# Antibody Fv variants against the Mlr4654 protein

The target was the Mlr4654 protein from Hyphomicrobiales.

Target sequence: MPISYSLPAKRRAAAFIVSAMAGLFAGQALADDVTFIMKNSHENAVEVELYSQDRKHVWPGGNEVYYLDDGDSKQIKLSCQQGETICYGAWVSGDKQTYWGTGPNNKDSCEDCCYTCEGGETEEINLVE

Starting Fv, numbered sequentially along each chain: VH: QVQLVQSGAEVKKPGASVKVSCKGSGYTLTRGIMHWVRQAPGQRLEWIGEIRYIWDIRKYNQKFKGRVTLTVDISASTAYMELSSLRSEDTAVYYCARWPNKDRPSIWGQGTLVTVSS VL: DVVMTQSPLSLPVTPGEPASISCRSSQSLTKGHGDRRVNWYLQKPGQSPQLLIYGVSKRASGVPDRFSGSGSGTDFTLKISRVEAEDVGVYYCMQSFGNPRTFGQGTKVEIK

Computed backbone of the complex, before any changes:
């Protein structure tokens, strides 16, 4: 969250530095990233999308998916808004009934598949069974 | 601090409707998923439904289908659960809750007692 | 609906001793998903529920490591390695595999 201010005095009466100036960038989202470390330990290829929970946004987008062959590992780096909650959805290629996380099209909620965009990497997310 | 503050207790007659509000502070209600859960006196917790406003997704427990509506008023930072055609067995404490991700704890409202009596 | 059945329903404990709560589902919770969608909640007297364990075995933020979860298929367990006085309340398991999400009956843990 960007701020721009100047404090003319030591006391806390220094004007709320962001009053008029904050109107310039109040509510603007800061850019950041997060890297999802994903491993496919399922016997079939898996397709992956990631979904923001804070805006209607999909990675990779454009009706594309990240593709992990059986045994593959990928580091999927996302450009995102700082603090944004992002959940993964994964499913067996050709079989959307077998899924992890939100599943395809962000269809399900889950507690174990969501991460914050604040830089860095997730733990290894191992798609098993 | 992030908080969910619910509207006060209500007493209703059978056949009426109730609309429980859940106001978020320190956090934007459009983010994430809001769940609604109730607990009748001495009974287990019962899931009512969930709303993910940004994605226009609403899921309801089929037990309440046709009687429950979940909405969000963005300008008021408030989520609502409306339950119609009330029966005595709808007497319960109603909770709103945000479920966690890895980096955020779950947050529950304080509960709203709805009493349905003739 | 998936029925979650807890055992025991009442669990008097002595502080410092272990406790174990069982939760059994009416259907396998791993079929067709690959995820494990079982949570445990604690409702302390006079309070709203709070999440303890999610994803079968992962502790929620701020939950002491004396709490652990395990299980697969239809059988799930919450363990408290050494019960403390602050652990009293009603424990609920919950599945989010299907719609609706469903909770167990609750297990009341109290100091004897």
């Amino acid at each position: 969250m960007p701020i721009s201010y100047s404090l003319p005095a030591k006391r806390r009466a220094a004007a709320f530095i962001v009053s008029a100036m904050a109107g310039l960038f109040a509510g603007q989202a800061l850019a950041d990233d997060v890297t999802f470390i994903m491993k496919n330990s399922h016997e079939n290829a898996v397709e992956v999308e990631l979904y923001s929970q804070d805006r209607k946004h999909v990675w990779p987008g454009g009706n594309e998916v990240y593709y992990l062959d059986d045994g593959d590992s990928k580091q999927i780096k996302l450009s995102c808004q700082q603090g944004e909650t992002i959940c993964y959805g994964a499913w067996v290629s050709g079989d959307k009934q077998t899924y992890w996380g939100t599943g395809p099209n962000n269809k399900d909620s889950c507690e174990d598949c969501c991460y914050t965009c604040e830089g860095g990497e997730t733990e290894e997310i191992n798609l098993v069974e | 601090q992030v908080q969910l503050v619910q509207s006060g207790a209500e007493v209703k007659k059978p056949g009426a409707s109730v609309k429980v509000s859940c106001k978020g502070s320190g956090y934007t209600l459009t983010r994430g998923i809001m769940h609604w859960v109730r607990q009748a006196p001495g009974q287990r917790l019962e899931w009512i439904g969930e709303i993910r406003y940004i994605w226009d997704i609403r899921k309801y427990n089929q037990k309440f289908k046709g009687r429950v509506t979940l909405t969000v008023d963005i300008s008021a930072s408030t989520a609502y659960m409306e339950l119609s055609s009330l029966r005595s067995e709808d007497t319960a404490v109603y909770y709103c809750a945000r479920w966690p991700n890895k980096d955020r704890p779950s947050i529950w409202g304080q509960g709203t007692l709805v009493t349905v009596s003739s | 609906d998936v029925v979650m059945t807890q055992s025991p329903l009442s669990l008097p404990v002595t502080p410092g001793e272990p406790a174990s709560i069982s939760c059994r589902s009416s259907q396998s919770l791993t079929k067709g998903h690959g995820d494990r969608r079982v949570n445990w909640y604690l409702q302390k007297p006079g309070q709203s529920p709070q999440l303890l364990i999610y994803g079968v075995s992962k502790r929620a933020s701020g939950v002491p490591d004396r709490f652990s979860g395990s299980g697969s298929g239809t059988d799930f367990t919450l363990k408290i390695s050494r019960v403390e006085a602050e652990d009293v309340g009603v424990y609920y398991c919950m599945q989010s595999f299907g719609n609706p999400r469903t909770f167990g009956q609750g297990t009341k843990v109290e100091i004897k």

All structures and effects on binding are computed estimates, and none was measured.

## 1. Heavy-chain position 103

For the variant with glycine in place of heavy-chain Asp103, the prediction was binding equivalent to that of the starting baseline. The aspartate, in CDR-H3, lay near the similarly charged target Glu118, whereas glycine only grazed target Thr116. Removing the charge brought no net benefit, suggesting that any repulsion was mild.

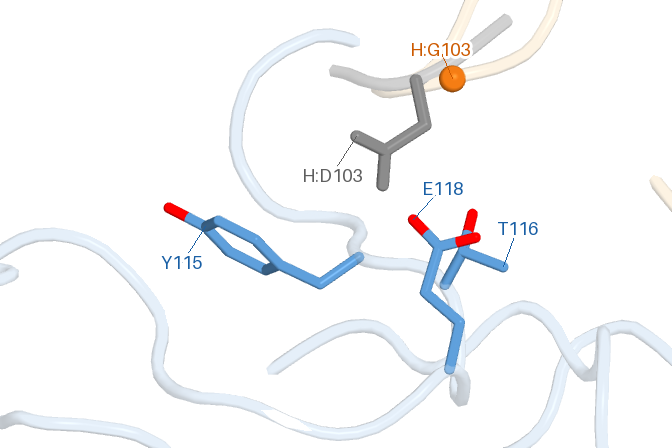
Glycine (orange) in place of heavy-chain Asp103 (gray), with target Tyr115, Thr116 and Glu118 (blue). Throughout, dashed lines are the polar contacts of just the one model drawn; the discussion ignores those that don't recur across predictions.

## 2. Heavy-chain position 103

With tyrosine in place of heavy-chain Asp103, the target was predicted to be bound as well as by the baseline. Tyrosine both removed the charge and rested against target Tyr115 and Thr116, but this extra packing apparently added little. Aspartate was retained.

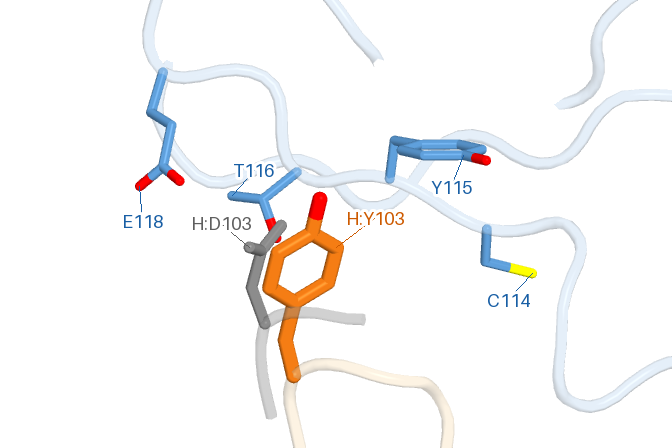
Tyrosine in place of heavy-chain Asp103, with target Tyr115, Thr116 and Glu118.

## 3. Heavy-chain position 59 and light-chain position 34

The variant with isoleucine in place of heavy-chain Lys59 and asparagine in place of light-chain Gly34 showed unchanged predicted binding. Isoleucine gave up the CDR-H2 lysine's salt bridge with target Asp108 and its hydrogen bond to the target Lys107 backbone. In CDR-L1, glycine and asparagine both merely brushed the area around target Trp100. Neither mutation was kept.

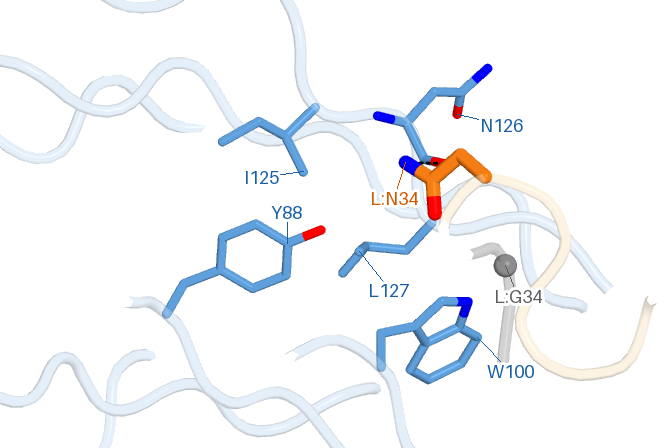
Asparagine in place of light-chain Gly34, with target Tyr88, Trp100 and Asn126 and the old binder overlaid on the new pose.

## 4. Light-chain position 54

Tryptophan in place of light-chain Tyr54 essentially left modelled binding as it was. Both aromatic side chains lay against target Asp112 from this framework position, and the larger ring found no additional partner. Tyrosine stayed.

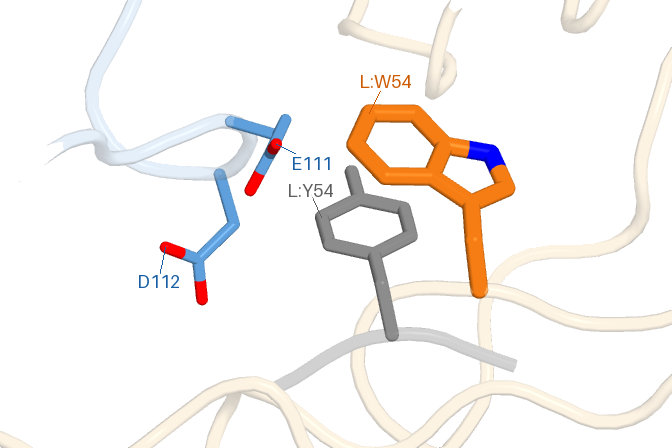
Tryptophan in place of light-chain Tyr54, with target Glu111 and Asp112.

## 5. Light-chain positions 32 and 33

The sequence containing leucine in place of light-chain Gly32 and asparagine in place of light-chain His33 was predicted to bind about as tightly as the baseline. Both original CDR-L1 residues formed backbone hydrogen bonds with target Tyr99. These disappeared, while leucine settled against target Thr98 and Trp100, possibly compensating. The pair was not adopted.

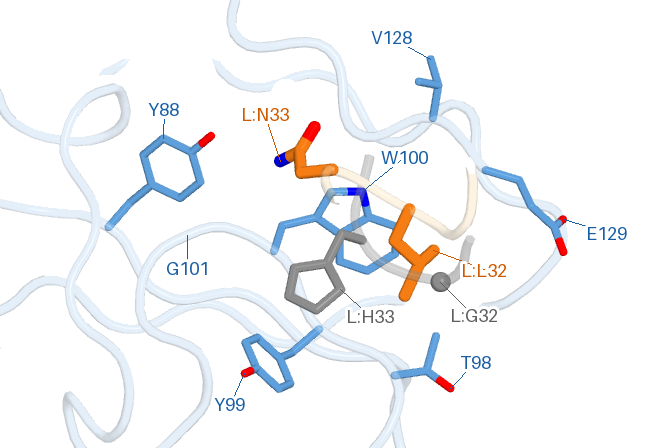
Leucine and asparagine in place of light-chain Gly32 and His33, with target Thr98, Tyr99 and Trp100 and the old binder overlaid on the new pose.

## 6. Light-chain positions 30 and 33

For serine in place of light-chain Thr30 with asparagine in place of light-chain His33, the computed verdict was an equivalent binder. Position 30 remained in marginal contact with target Glu129. Asparagine preserved the backbone hydrogen bond to target Tyr99 but packed against target Trp100 instead, suggesting that the histidine ring was replaceable. The baseline stood.

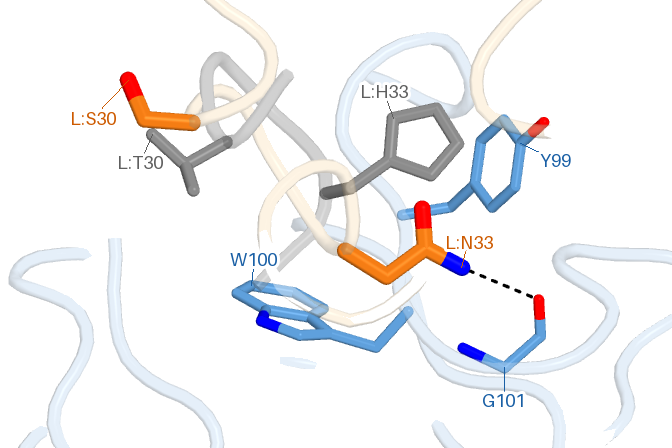
Serine and asparagine in place of light-chain Thr30 and His33, with target Tyr99, Trp100 and Gly101 and the old binder overlaid on the new pose.

## 7. Light-chain position 37

With glycine in place of light-chain Arg37, the target was expected to be bound as well as before. This CDR-L1 arginine formed a salt bridge with target Asp108 and hydrogen bonds to the backbone of target Gly101 and Ser109. Glycine made no lasting contact, although heavy-chain Trp99 gained a hydrogen bond to target Glu111. The contacts did not readily explain this tolerance. Arginine was retained.

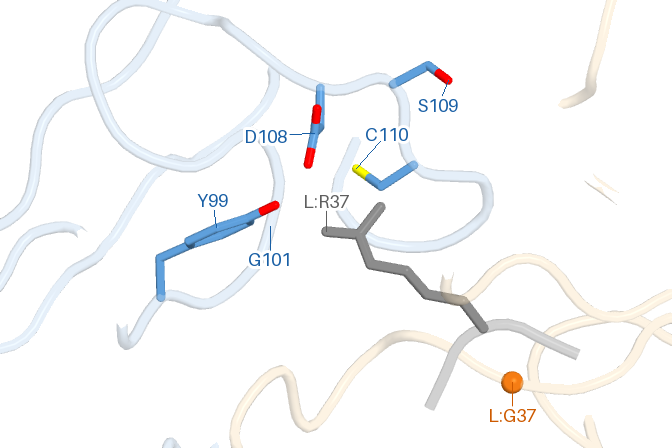
Glycine in place of light-chain Arg37, with target Gly101, Asp108 and Ser109.

## 8. Heavy-chain positions 54 and 104

The variant with valine in place of heavy-chain Ile54 and glutamine in place of heavy-chain Arg104 showed improved predicted binding and became the baseline. In CDR-H2, isoleucine had packed against target Asp54, Arg55 and Lys56, whereas valine met Gln53, Asp54 and Arg55 of the same loop. In CDR-H3, arginine had skimmed target Gly83 and Thr116, and glutamine only just reached target Thr85. Valine may have fitted the loop better, or shedding an unpaired charge may have helped, but neither mutation was tested alone.

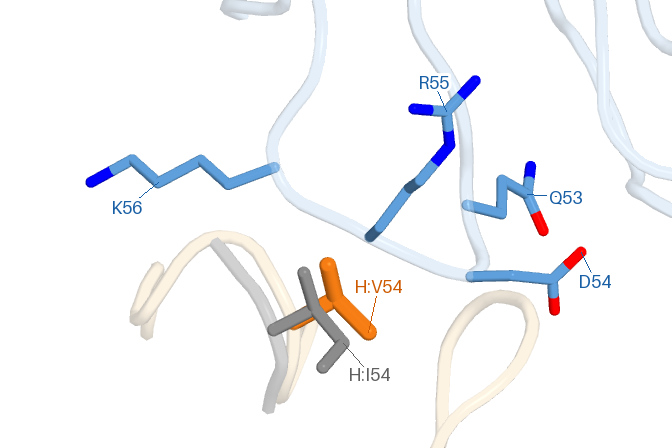
Valine in place of heavy-chain Ile54, with target Gln53, Asp54, Arg55 and Lys56.

## 9. Light-chain positions 37 and 96

The effect of glutamine in place of light-chain Arg37 and lysine in place of light-chain Ser96 was to reduce predicted binding, and both were discarded. In CDR-L3, lysine replaced serine's hydrogen bond to target Glu111 with a salt bridge. However, glutamine kept none of arginine's contacts, and light-chain Arg101 also lost its salt bridge with target Asp108. Since removing light-chain Arg37 had been tolerated in variant 7, the cost may have come from accommodating the long lysine or from losing both bridges together.

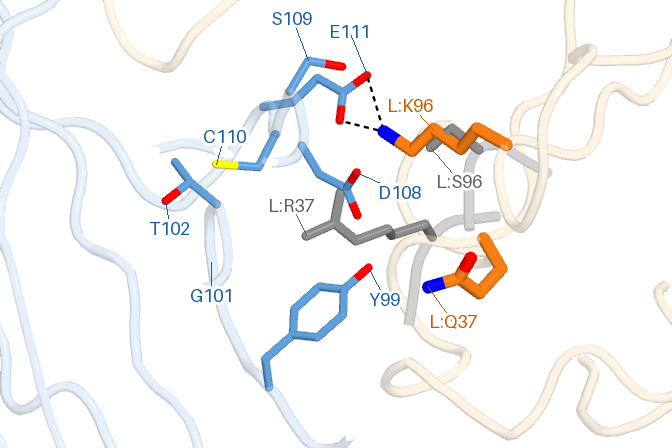
Glutamine and lysine in place of light-chain Arg37 and Ser96, with target Asp108, Ser109 and Glu111.

## 10. Light-chain position 99

The sequence containing tyrosine in place of light-chain Asn99 was predicted to bind more tightly and became the baseline. The CDR-L3 asparagine had no stable partner on the target. Tyrosine lay against target Asp108 and hydrogen-bonded to both Asp108 and Ser109, including the latter's backbone. Its ring probably supplied the reach and surface needed to engage this polar loop, outweighing the contacts that heavy-chain Arg52 lost with target Asp108.

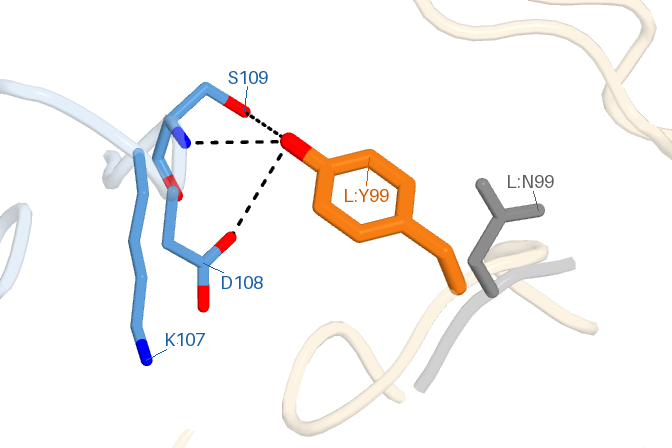
Tyrosine in place of light-chain Asn99, with target Lys107, Asp108 and Ser109.

## 11. Heavy-chain positions 100 and 103

For leucine in place of heavy-chain Pro100 with glycine in place of heavy-chain Asp103, the prediction was an equivalent binder. Proline had only grazed target Glu111, and neither new residue engaged the target consistently. Removing the charge near target Glu118 again gave no evident advantage, and the pair was dropped.

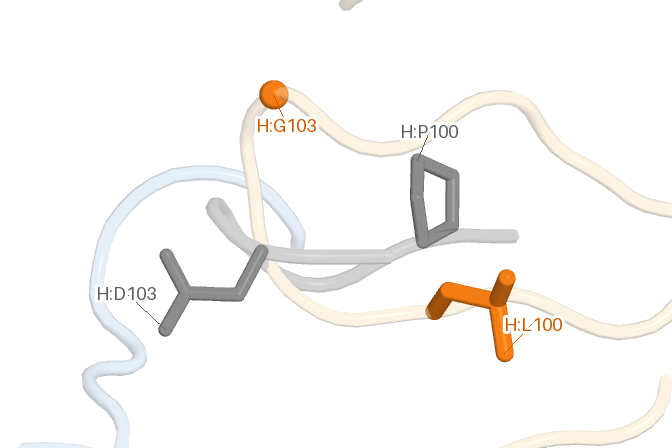
Leucine and glycine in place of heavy-chain Pro100 and Asp103, with the old binder overlaid on the new pose and no target residue near enough to draw.

## 12. Heavy-chain position 33

With alanine in place of heavy-chain Ile33, the target was predicted to be bound better, and the mutation joined the baseline. The CDR-H1 isoleucine had pressed against target Ser109, which alanine scarcely reached. Meanwhile, heavy-chain Arg31 gained packing and a hydrogen bond with target Thr85, although some contacts elsewhere were lost. Less hydrophobic bulk beside a polar target loop may have let the surfaces settle together more favorably.

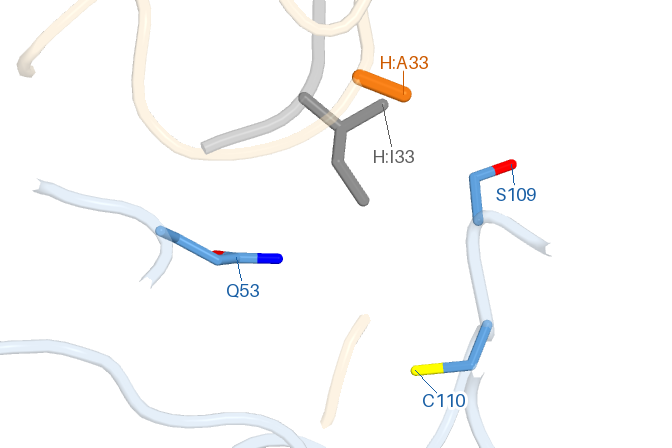
Alanine in place of heavy-chain Ile33, with target Gln53, Ser109 and Cys110.

## 13. Heavy-chain position 31 and light-chain position 31

The variant with lysine in place of heavy-chain Arg31 and arginine in place of light-chain Lys31 showed unchanged computed binding. The new lysine preserved the salt bridge with target Asp54 and the hydrogen bond to target Thr85, and also bonded to the target Gly83 backbone. The new arginine added packing against target Tyr99. Both exchanges conserved charge, which may explain the similar result. Neither was kept.

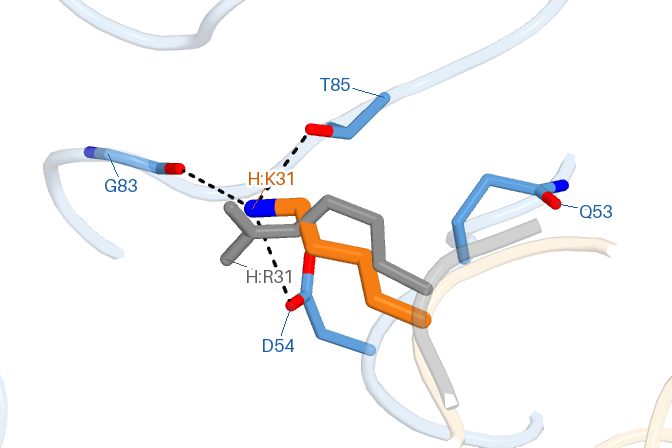
Lysine in place of heavy-chain Arg31, with target Asp54, Gly83 and Thr85.

## 14. Heavy-chain position 31

Serine in place of heavy-chain Arg31 left predicted binding essentially as it was. Serine lost the salt bridge and packing but hydrogen-bonded to target Asp54 and Thr85, suggesting that a neutral polar side chain sufficed. Arginine remained in the baseline.

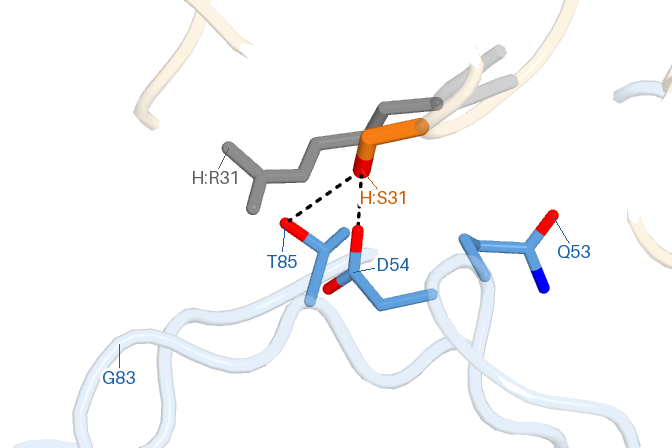
Serine in place of heavy-chain Arg31, with target Asp54 and Thr85.

## 15. Heavy-chain position 103

The sequence containing tyrosine in place of heavy-chain Asp103, now built on the updated baseline, was predicted to bind with unchanged tightness. Aspartate had only brushed target Thr116, whereas tyrosine packed against target Tyr115. Neighboring heavy-chain Lys102 lost its salt bridge with target Glu123, perhaps cancelling any gain. The mutation was not adopted.

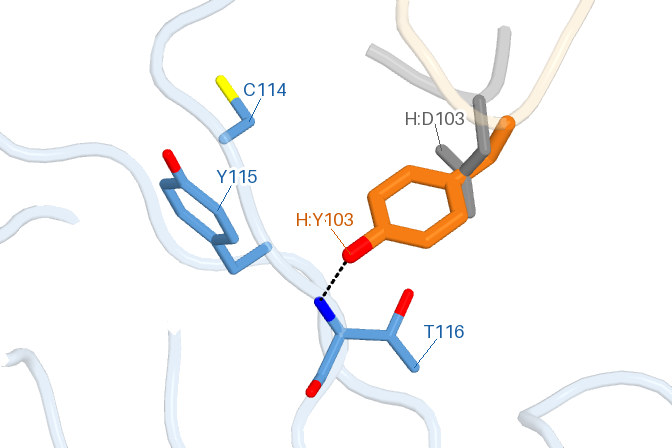
Tyrosine in place of heavy-chain Asp103, with target Cys114, Tyr115 and Thr116.

## Best design and target preferences

Variant 12 was the best overall, with far better predicted binding than the start and a confidently modelled interface. It carried heavy-chain Ala33, Val54 and Gln104 and light-chain Tyr99.

Final sequence: VH: QVQLVQSGAEVKKPGASVKVSCKGSGYTLTRGAMHWVRQAPGQRLEWIGEIRYVWDIRKYNQKFKGRVTLTVDISASTAYMELSSLRSEDTAVYYCARWPNKDQPSIWGQGTLVTVSS VL: DVVMTQSPLSLPVTPGEPASISCRSSQSLTKGHGDRRVNWYLQKPGQSPQLLIYGVSKRASGVPDRFSGSGSGTDFTLKISRVEAEDVGVYYCMQSFGYPRTFGQGTKVEIK

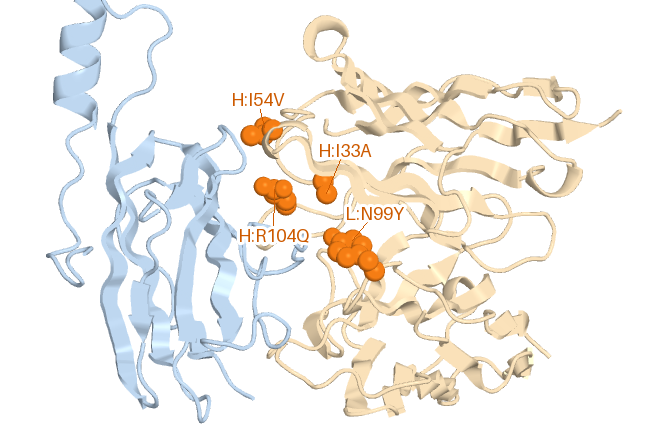
The final complex, with the target pale blue, the binder pale orange and side chains that differ from the start as orange spheres.

The predictions favored polar and basic partners for the acidic target loop from Asp108 to Asp112. Light-chain Tyr99, Arg37 and Arg101 surrounded target Asp108, with the tyrosine supplying both a ring and hydrogen bonds. Light-chain Ser96 and heavy-chain Trp99 bonded to target Glu111, while light-chain Lys58 and heavy-chain Lys102 paired with target Asp112. On the target segment from Tyr51 to Val58, the interface rested on aromatic heavy-chain Trp55, which was never varied, compact heavy-chain Val54, and a hydrogen-bond donor at heavy-chain position 31.

The predictions also favored a small side chain at heavy-chain position 33, and heavy-chain Val54 and Gln104 as a pair. They gave no reward for added bulk at heavy-chain position 103 or light-chain position 54. They argued against combining light-chain Gln37 with Lys96, which gained a salt bridge to target Glu111 but gave up those to target Asp108.